Biochemist: The target is a tetratricopeptide repeat protein from Asanoa ishikariensis.

Target sequence: MPTSPPTKCALAAILDGLGRDDEAEQLIQEALEVFERIADHHEVAVCLHNLGSIYHRRAEPARAEPLYRRALAIKERALGPDHPELATTLTNLGTLCEQRGRAAEALVFYGRAISVLEGVVEDDHPTLTVCREQQAALSTRE

Starting minibinder: MKYSWRDWQEELDKAKEELKAAGMSEEGLKKFAKIMYEKFFELIGEYLSEDGTRRDYESIYEDFKDFARELIRLYLELR

Predicted structure:
């Protein structure tokens, strides 16, 4: 049971939560190889997003960005452009673009993230609140 | 239609209290919450699906609870 690809993704999530990034990275890459082989596109996108998040936290945005963009593209194709599952990847791309000095692109990503969440959750949802705060802070500096 | 996070938040809070009691740091709890928010958005999207693969609400809610239990179990094994 613990060796299945979904179990490896759950384990990687816990290891990431424990600050054990190297172990999480290894498990995500193992799961990614399996999901790619069986053509489970949704799980590939989940793995890519999570791997990007690890590199993003390590201050390696050049490694994180292509992973987030691949994840977003797969999710958009599979789920449509307004699906709420896009929200976290959009927000992370917004943050990453902002960190790389691309404020206009960051604002577009934040705006998209807000748009997909507003159709699903109430205004007091923590994820929506954080995304709006990030957008507002960037807009004020620009 | 907007969906209330309240019932799902209650389940998330129960899981966070269990993890906190088991020694998870505040930083770990924040990462756990983020993972559960992502799972929520995945599952609610399956409930809202219009392509004939729509799942019923009770089923996705049970999957959310099961996912939290699995993460707790894994934390207890790894800590």
């Amino acid at each position: 049971m613990p060796t299945s690809p979904p179990t490896k993704c759950a384990l990687a999530a816990i290891l990431d939560g424990l600050g054990r990034d190297d172990e999480a990275e290894q498990l995500i890459q193992e799961a990614l190889e399996v999901f790619e082989r069986i053509a489970d596109h949704h799980e590939v996108a989940v793995c890519l997003h999570n791997l990007g998040s690890i590199y993003h936290r390590r201050a390696e945005p050049a490694r994180a960005e292509p992973l987030y963009r691949r994840a977003l593209a797969i999710k958009e194709r599979a789920l449509g452009p307004d699906h709420p599952e896009l929200a976290t990847t959009l927000t992370n791309l917004g943050t990453l673009c902002e960190q790389r000095g691309r404020a206009a692109e960051a604002l577009v990503f934040y705006g998209r993230a807000i748009s997909v969440l507003e159709g699903v959750v109430e205004d007091d949802h923590p994820t929506l609140t954080v995304c709006r705060e990030q957008q507002a802070a960037l807009s004020t500096r620009e | 239609m907007k969906y209330s996070w309240r019932d799902w938040q209650e389940e998330l809070d129960k899981a966070k209290e269990e993890l906190k009691a088991a020694g998870m740091s505040e930083e770990g709890l924040k990462k756990f919450a983020k993972i559960m928010y992502e799972k929520f958005f995945e599952l609610i999207g399956e409930y809202l699906s219009e392509d004939g693969t729509r799942r019923d609400y009770e089923s996705i809610y049970e999957d959310f609870k099961d996912f939290a239990r699995e993460l707790i179990r894994l934390y207890l094994e790894l800590r």

Structural biologist: All the structures and binding effects here are computed predictions rather than laboratory measurements.

Biochemist: What does K31M, in the binder's second helix, do?

Structural biologist: It is predicted to stabilize the complex and becomes the incumbent. Lysine hydrogen-bonds to the backbone of target D16 but sits near the positive R57. Methionine trades that bond for packing against target A13 and R57, while binder E27 gains a salt bridge to R57. Relief of charge repulsion probably helps.

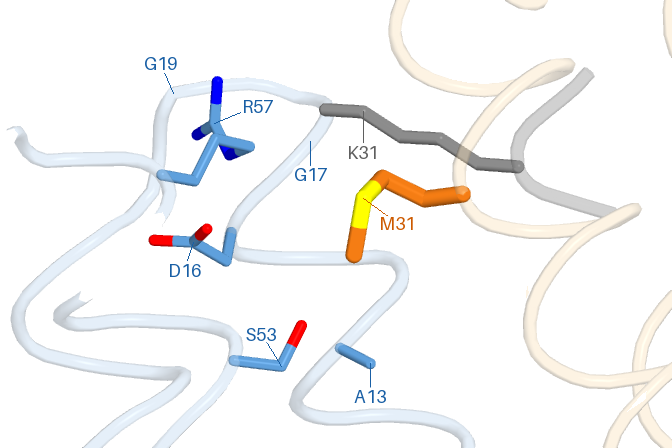
K31M near target A13, D16 and R57, with the old side chain gray, the new one orange and target residues blue. Throughout, dashed lines are the polar contacts of just the one model drawn; the text follows the consensus of the predictions, so the two can differ.

Biochemist: And K2F/G45W/L74T?

Structural biologist: That is inferior by the score. W45 adds contacts with target H83 and P84, but T74, in the third helix, exchanges leucine's packing on target T3 and T7 for L11. Position 2 has no steady partner either way. The cost can't be assigned to one edit.

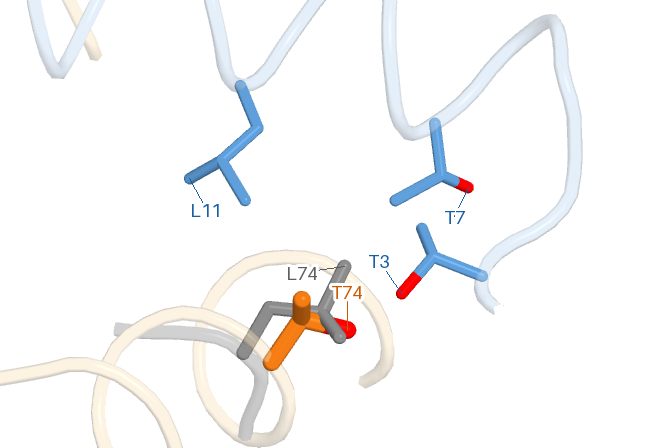
L74T beside target T3, T7 and L11.

Biochemist: How does F32M/G45N fare?

Structural biologist: It comes out far behind in the prediction, with no reliable placement on the target. In the incumbent, F32 only grazes target I14, and G45 target H83 and P84, which does little to explain the loss.

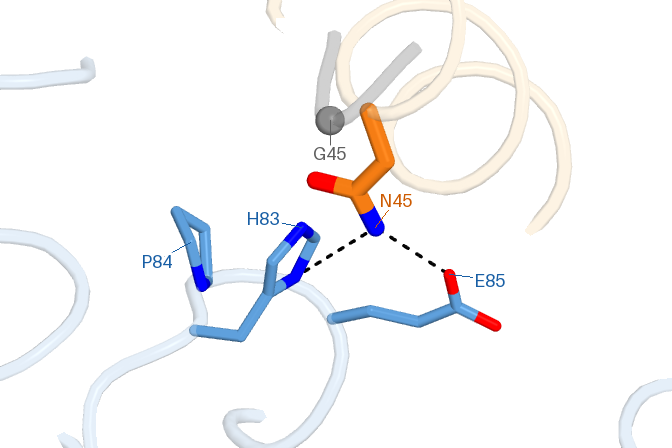
G45N near target H83, P84 and E85.

Biochemist: What about W5V/F40R/L78I?

Structural biologist: It is predicted to bind far worse, and its position is uncertain. The incumbent's W5 rests on target H125 and P126, F40 on V121, and L78 on L11 and L15. Shrinking, charging and reshaping these hydrophobic side chains together may remove too much packing.

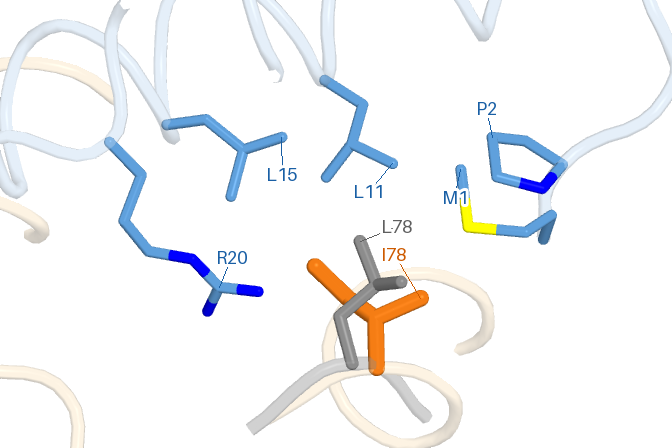
L78I among target L11, L15 and R20.

Biochemist: Next is W5Y/K34T/I35L.

Structural biologist: It is predicted to destabilize the complex. Tyrosine keeps tryptophan's partners, and position 34 has no steady contact before or after. L35 retains target A13 but loses isoleucine's contact with A10, one possible cause.

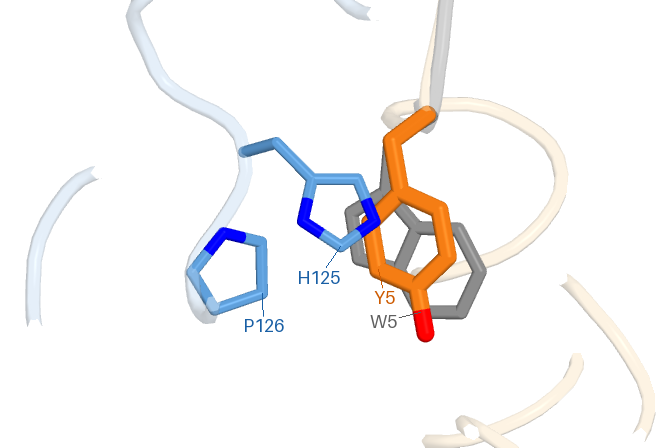
W5Y beside target H125 and P126.

Biochemist: What happens with Y3H/F32E?

Structural biologist: It is far inferior by the score, without a dependable binding mode. Y3, in the opening loop, only brushes target V120 and E122. Both replacements of F32 accompany large losses, so its ring may support the binder's fold or the patch around target I14, though neither is tested alone.

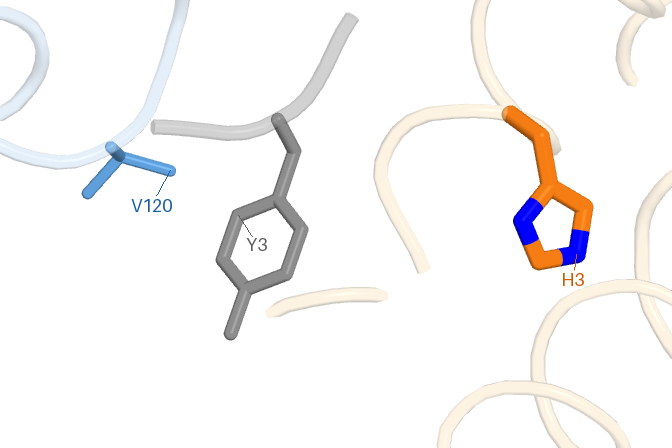
Y3H near target V120, with the variant overlaid on the earlier design's pose.

Biochemist: And E27R by itself?

Structural biologist: It comes out about level in the prediction, so E27 stays. Glutamate's salt bridge with target R57 gives way to one with D21 and a hydrogen bond to the D16 backbone. Arginine's proximity to the like-charged R57 may cancel those gains.

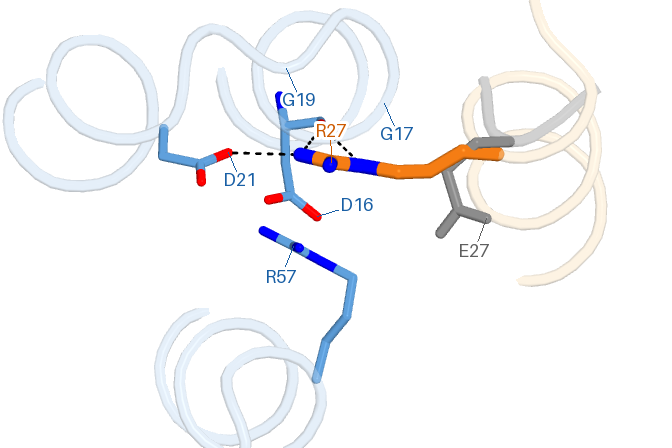
E27R among target D16, D21 and R57.

Biochemist: Where does I35E/R73N land?

Structural biologist: It is superior by the score, and both edits carry forward. Glutamate preserves isoleucine's packing on target A10 and A13 and adds a hydrogen bond to N50, so it seems to suit a partly polar site. Position 73 has no steady contact, though an indirect contribution remains possible.

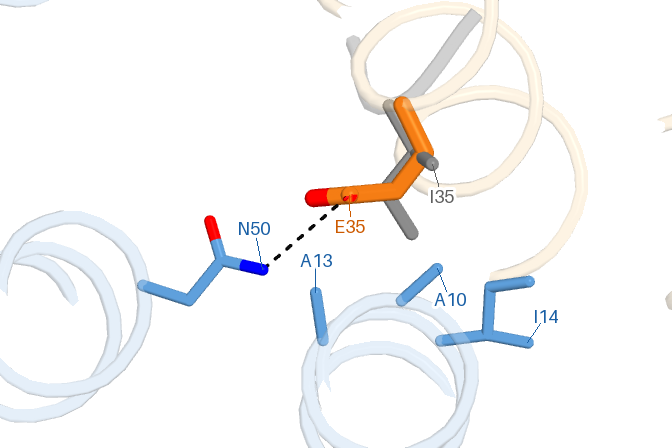
I35E with target A10, A13 and N50.

Biochemist: What does G28N/E38A do?

Structural biologist: It is predicted to bind much worse. Alanine loses glutamate's hydrogen bond to target H49 and most of its packing on T88. N28 presses against target G17 and L18, while binder M31 loses A13 and I14, suggesting that added bulk disturbs the neighbors.

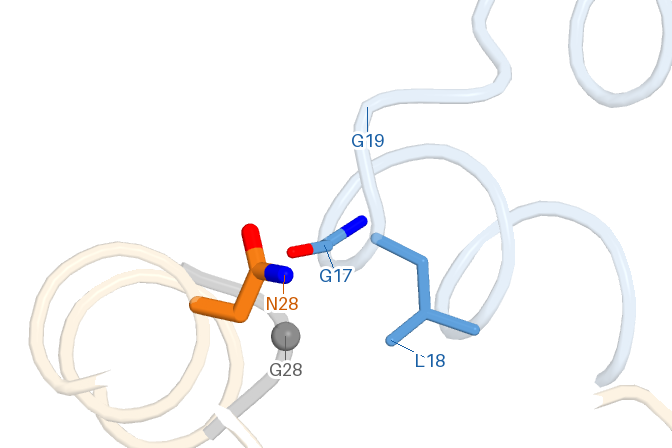
G28N against target G17 and L18.

Biochemist: How about K2R/Y3N/E35S?

Structural biologist: It comes out behind in the prediction. Serine appears too short, losing the bond to target N50 and hardly reaching A10 and A13. N3 also lacks the hydrogen bond Y3 makes to the target V120 backbone in this incumbent. Position 2 again has no steady partner.

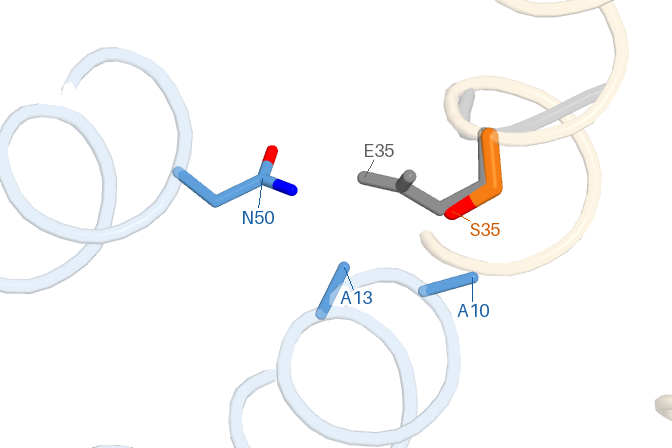
E35S near target A10, A13 and N50.

Biochemist: And R6K/E42R/L74A?

Structural biologist: That is predicted to stabilize the complex and becomes the incumbent. E42 faces the like-charged target E43 and E85, whereas arginine forms a salt bridge with E43 and a hydrogen bond with H42. The charge reversal plausibly outweighs the loss of R6's salt bridge to target D124 and most of L74's packing, but it isn't isolated.

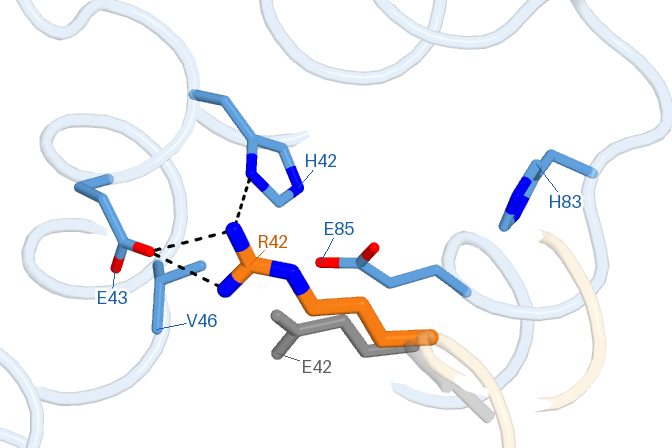
E42R among target H42, E43 and E85.

Biochemist: What follows from R42N/E70K?

Structural biologist: It is inferior by the score. Asparagine hydrogen-bonds to target E85 but gives up H42 and the E43 salt bridge, while position 70 only skims target T7 either way. That fits a preference for a long, positive side chain at 42.

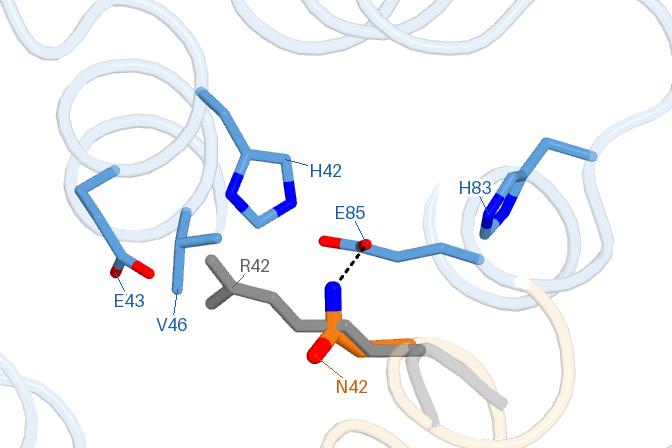
R42N near target H42, E43 and E85.

Biochemist: How does Y37I/F41D/L76D do?

Structural biologist: It is predicted to bind far worse, with no trustworthy pose. The incumbent's F41 nestles among target P84, L117, H125 and T127, a largely nonpolar site that should suit aspartate poorly. Y37 rests on target P126. L76 has no steady target contact, but a charge there could upset the binder's third helix.

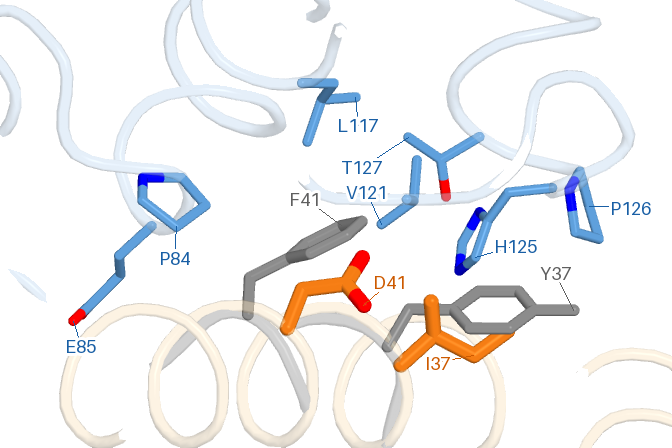
F41D and Y37I near target P84, L117, H125 and P126, with the variant overlaid on the earlier design's pose.

Biochemist: And E38Q/R79Q?

Structural biologist: It comes out ahead in the prediction, and both edits are kept. Q38 still packs on target T88 but hydrogen-bonds to H49 and N50 instead of T88, perhaps because an amide can both donate and accept. At the binder's tip, glutamine bonds to target R20, which the like-charged arginine scarcely reaches. Either edit could help.

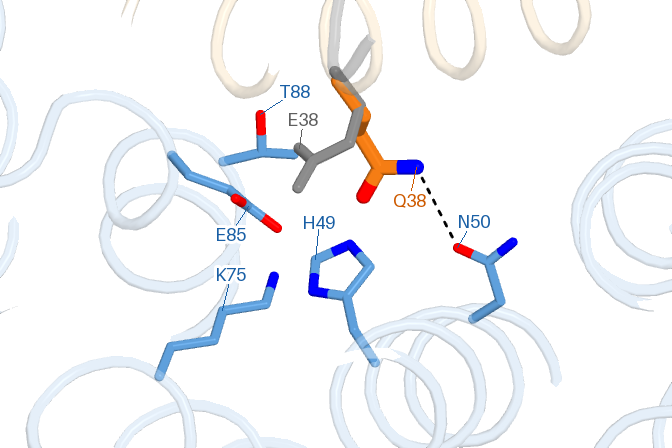
E38Q with target H49, N50 and T88.

Biochemist: What about G28A/F41D?

Structural biologist: It is predicted to destabilize the complex. Aspartate swaps the ring's broad packing for a hydrogen bond to target H125, and A28 settles against target L18. This variant does hold a pose, so F41D alone may not explain the larger loss with Y37I/F41D/L76D.

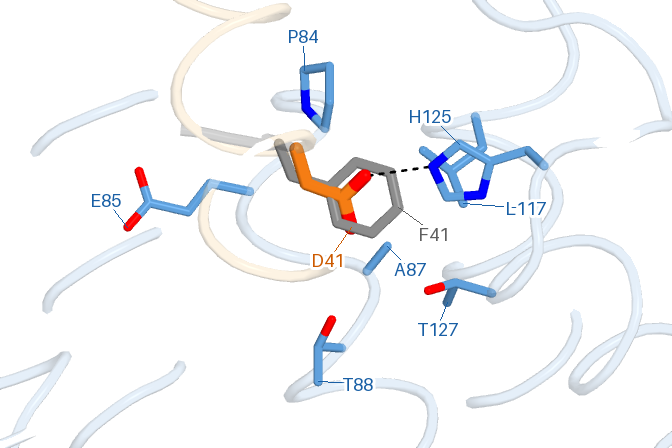
F41D among target P84, L117, H125 and T127.

Biochemist: What does E35Q/F67L give?

Structural biologist: It is essentially tied by the score, so the incumbent stays. Glutamine keeps glutamate's packing and its bond to target N50, suggesting that reach and hydrogen bonding matter more than charge. L67 loses phenylalanine's contact with target A10, with no clear net cost.

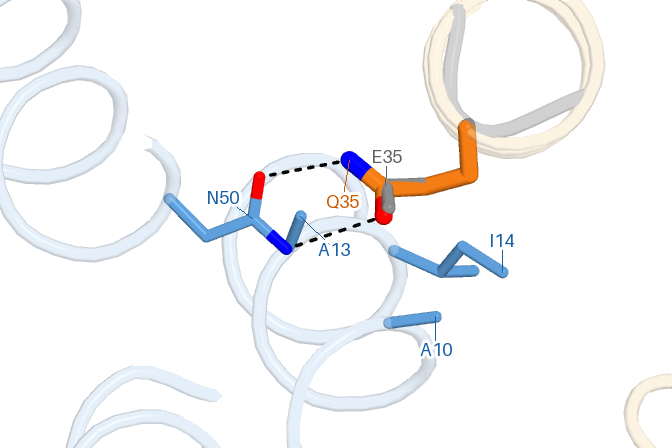
E35Q beside target A10, A13 and N50.

Biochemist: And G28A alone?

Structural biologist: It is predicted to bind worse. The added methyl packs on target L18, but binder M24 loses L18, M31 loses target I14, and Q79 loses its bond to target R20. Glycine probably allows a closer fit, consistent with G28N too.

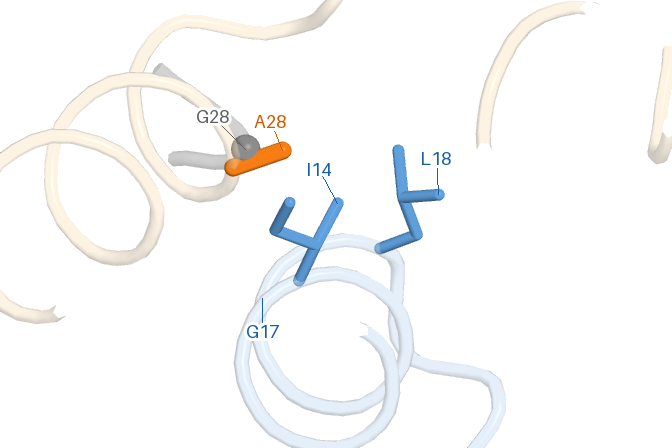
G28A near target I14, G17 and L18.

Biochemist: Which design is best overall?

Structural biologist: The incumbent from the E38Q/R79Q step, carrying R6K/K31M/I35E/E38Q/E42R/R73N/L74A/R79Q. It is far superior to the start by the score, and its predicted interface is confident.

Final sequence: MKYSWKDWQEELDKAKEELKAAGMSEEGLKMFAKEMYQKFFRLIGEYLSEDGTRRDYESIYEDFKDFARELINAYLELQ

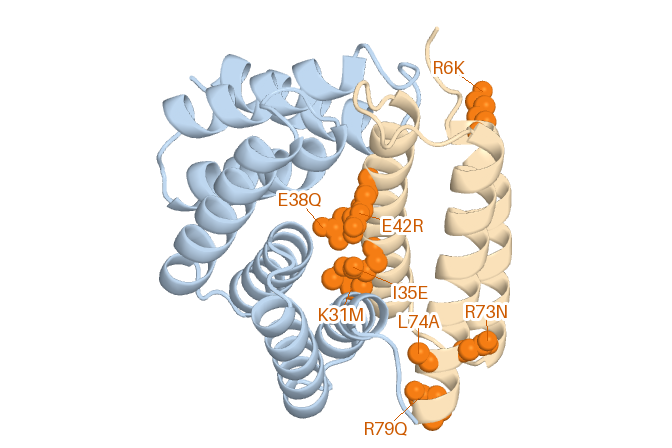
The final complex, with the target pale blue, the binder pale orange and side chains that differ from the start as orange spheres.

Biochemist: So what does this target want from a binder?

Structural biologist: The predictions favor hydrophobic packing on two target patches. Binder M31, F32, L71, Y75 and L78 cover the helix spanning target A10 to L18. W5, Y37, F40 and F41 cover the region around target V121, H125 and P126, with F41 also reaching P84 and L117.

Between the patches, they favor glutamate or glutamine at binder 35 and glutamine at 38, bonding to target N50 and H49, plus arginine at 42 facing target E43. At the edge, neutral Q79 suits target R20.

They argue against lysine at 31, anything larger than glycine at 28, short side chains at 35 and 38, aspartate at 41, and replacing F32. Only the preferences at 28 and 31 rest on single edits; the others are inferred from combinations and contacts.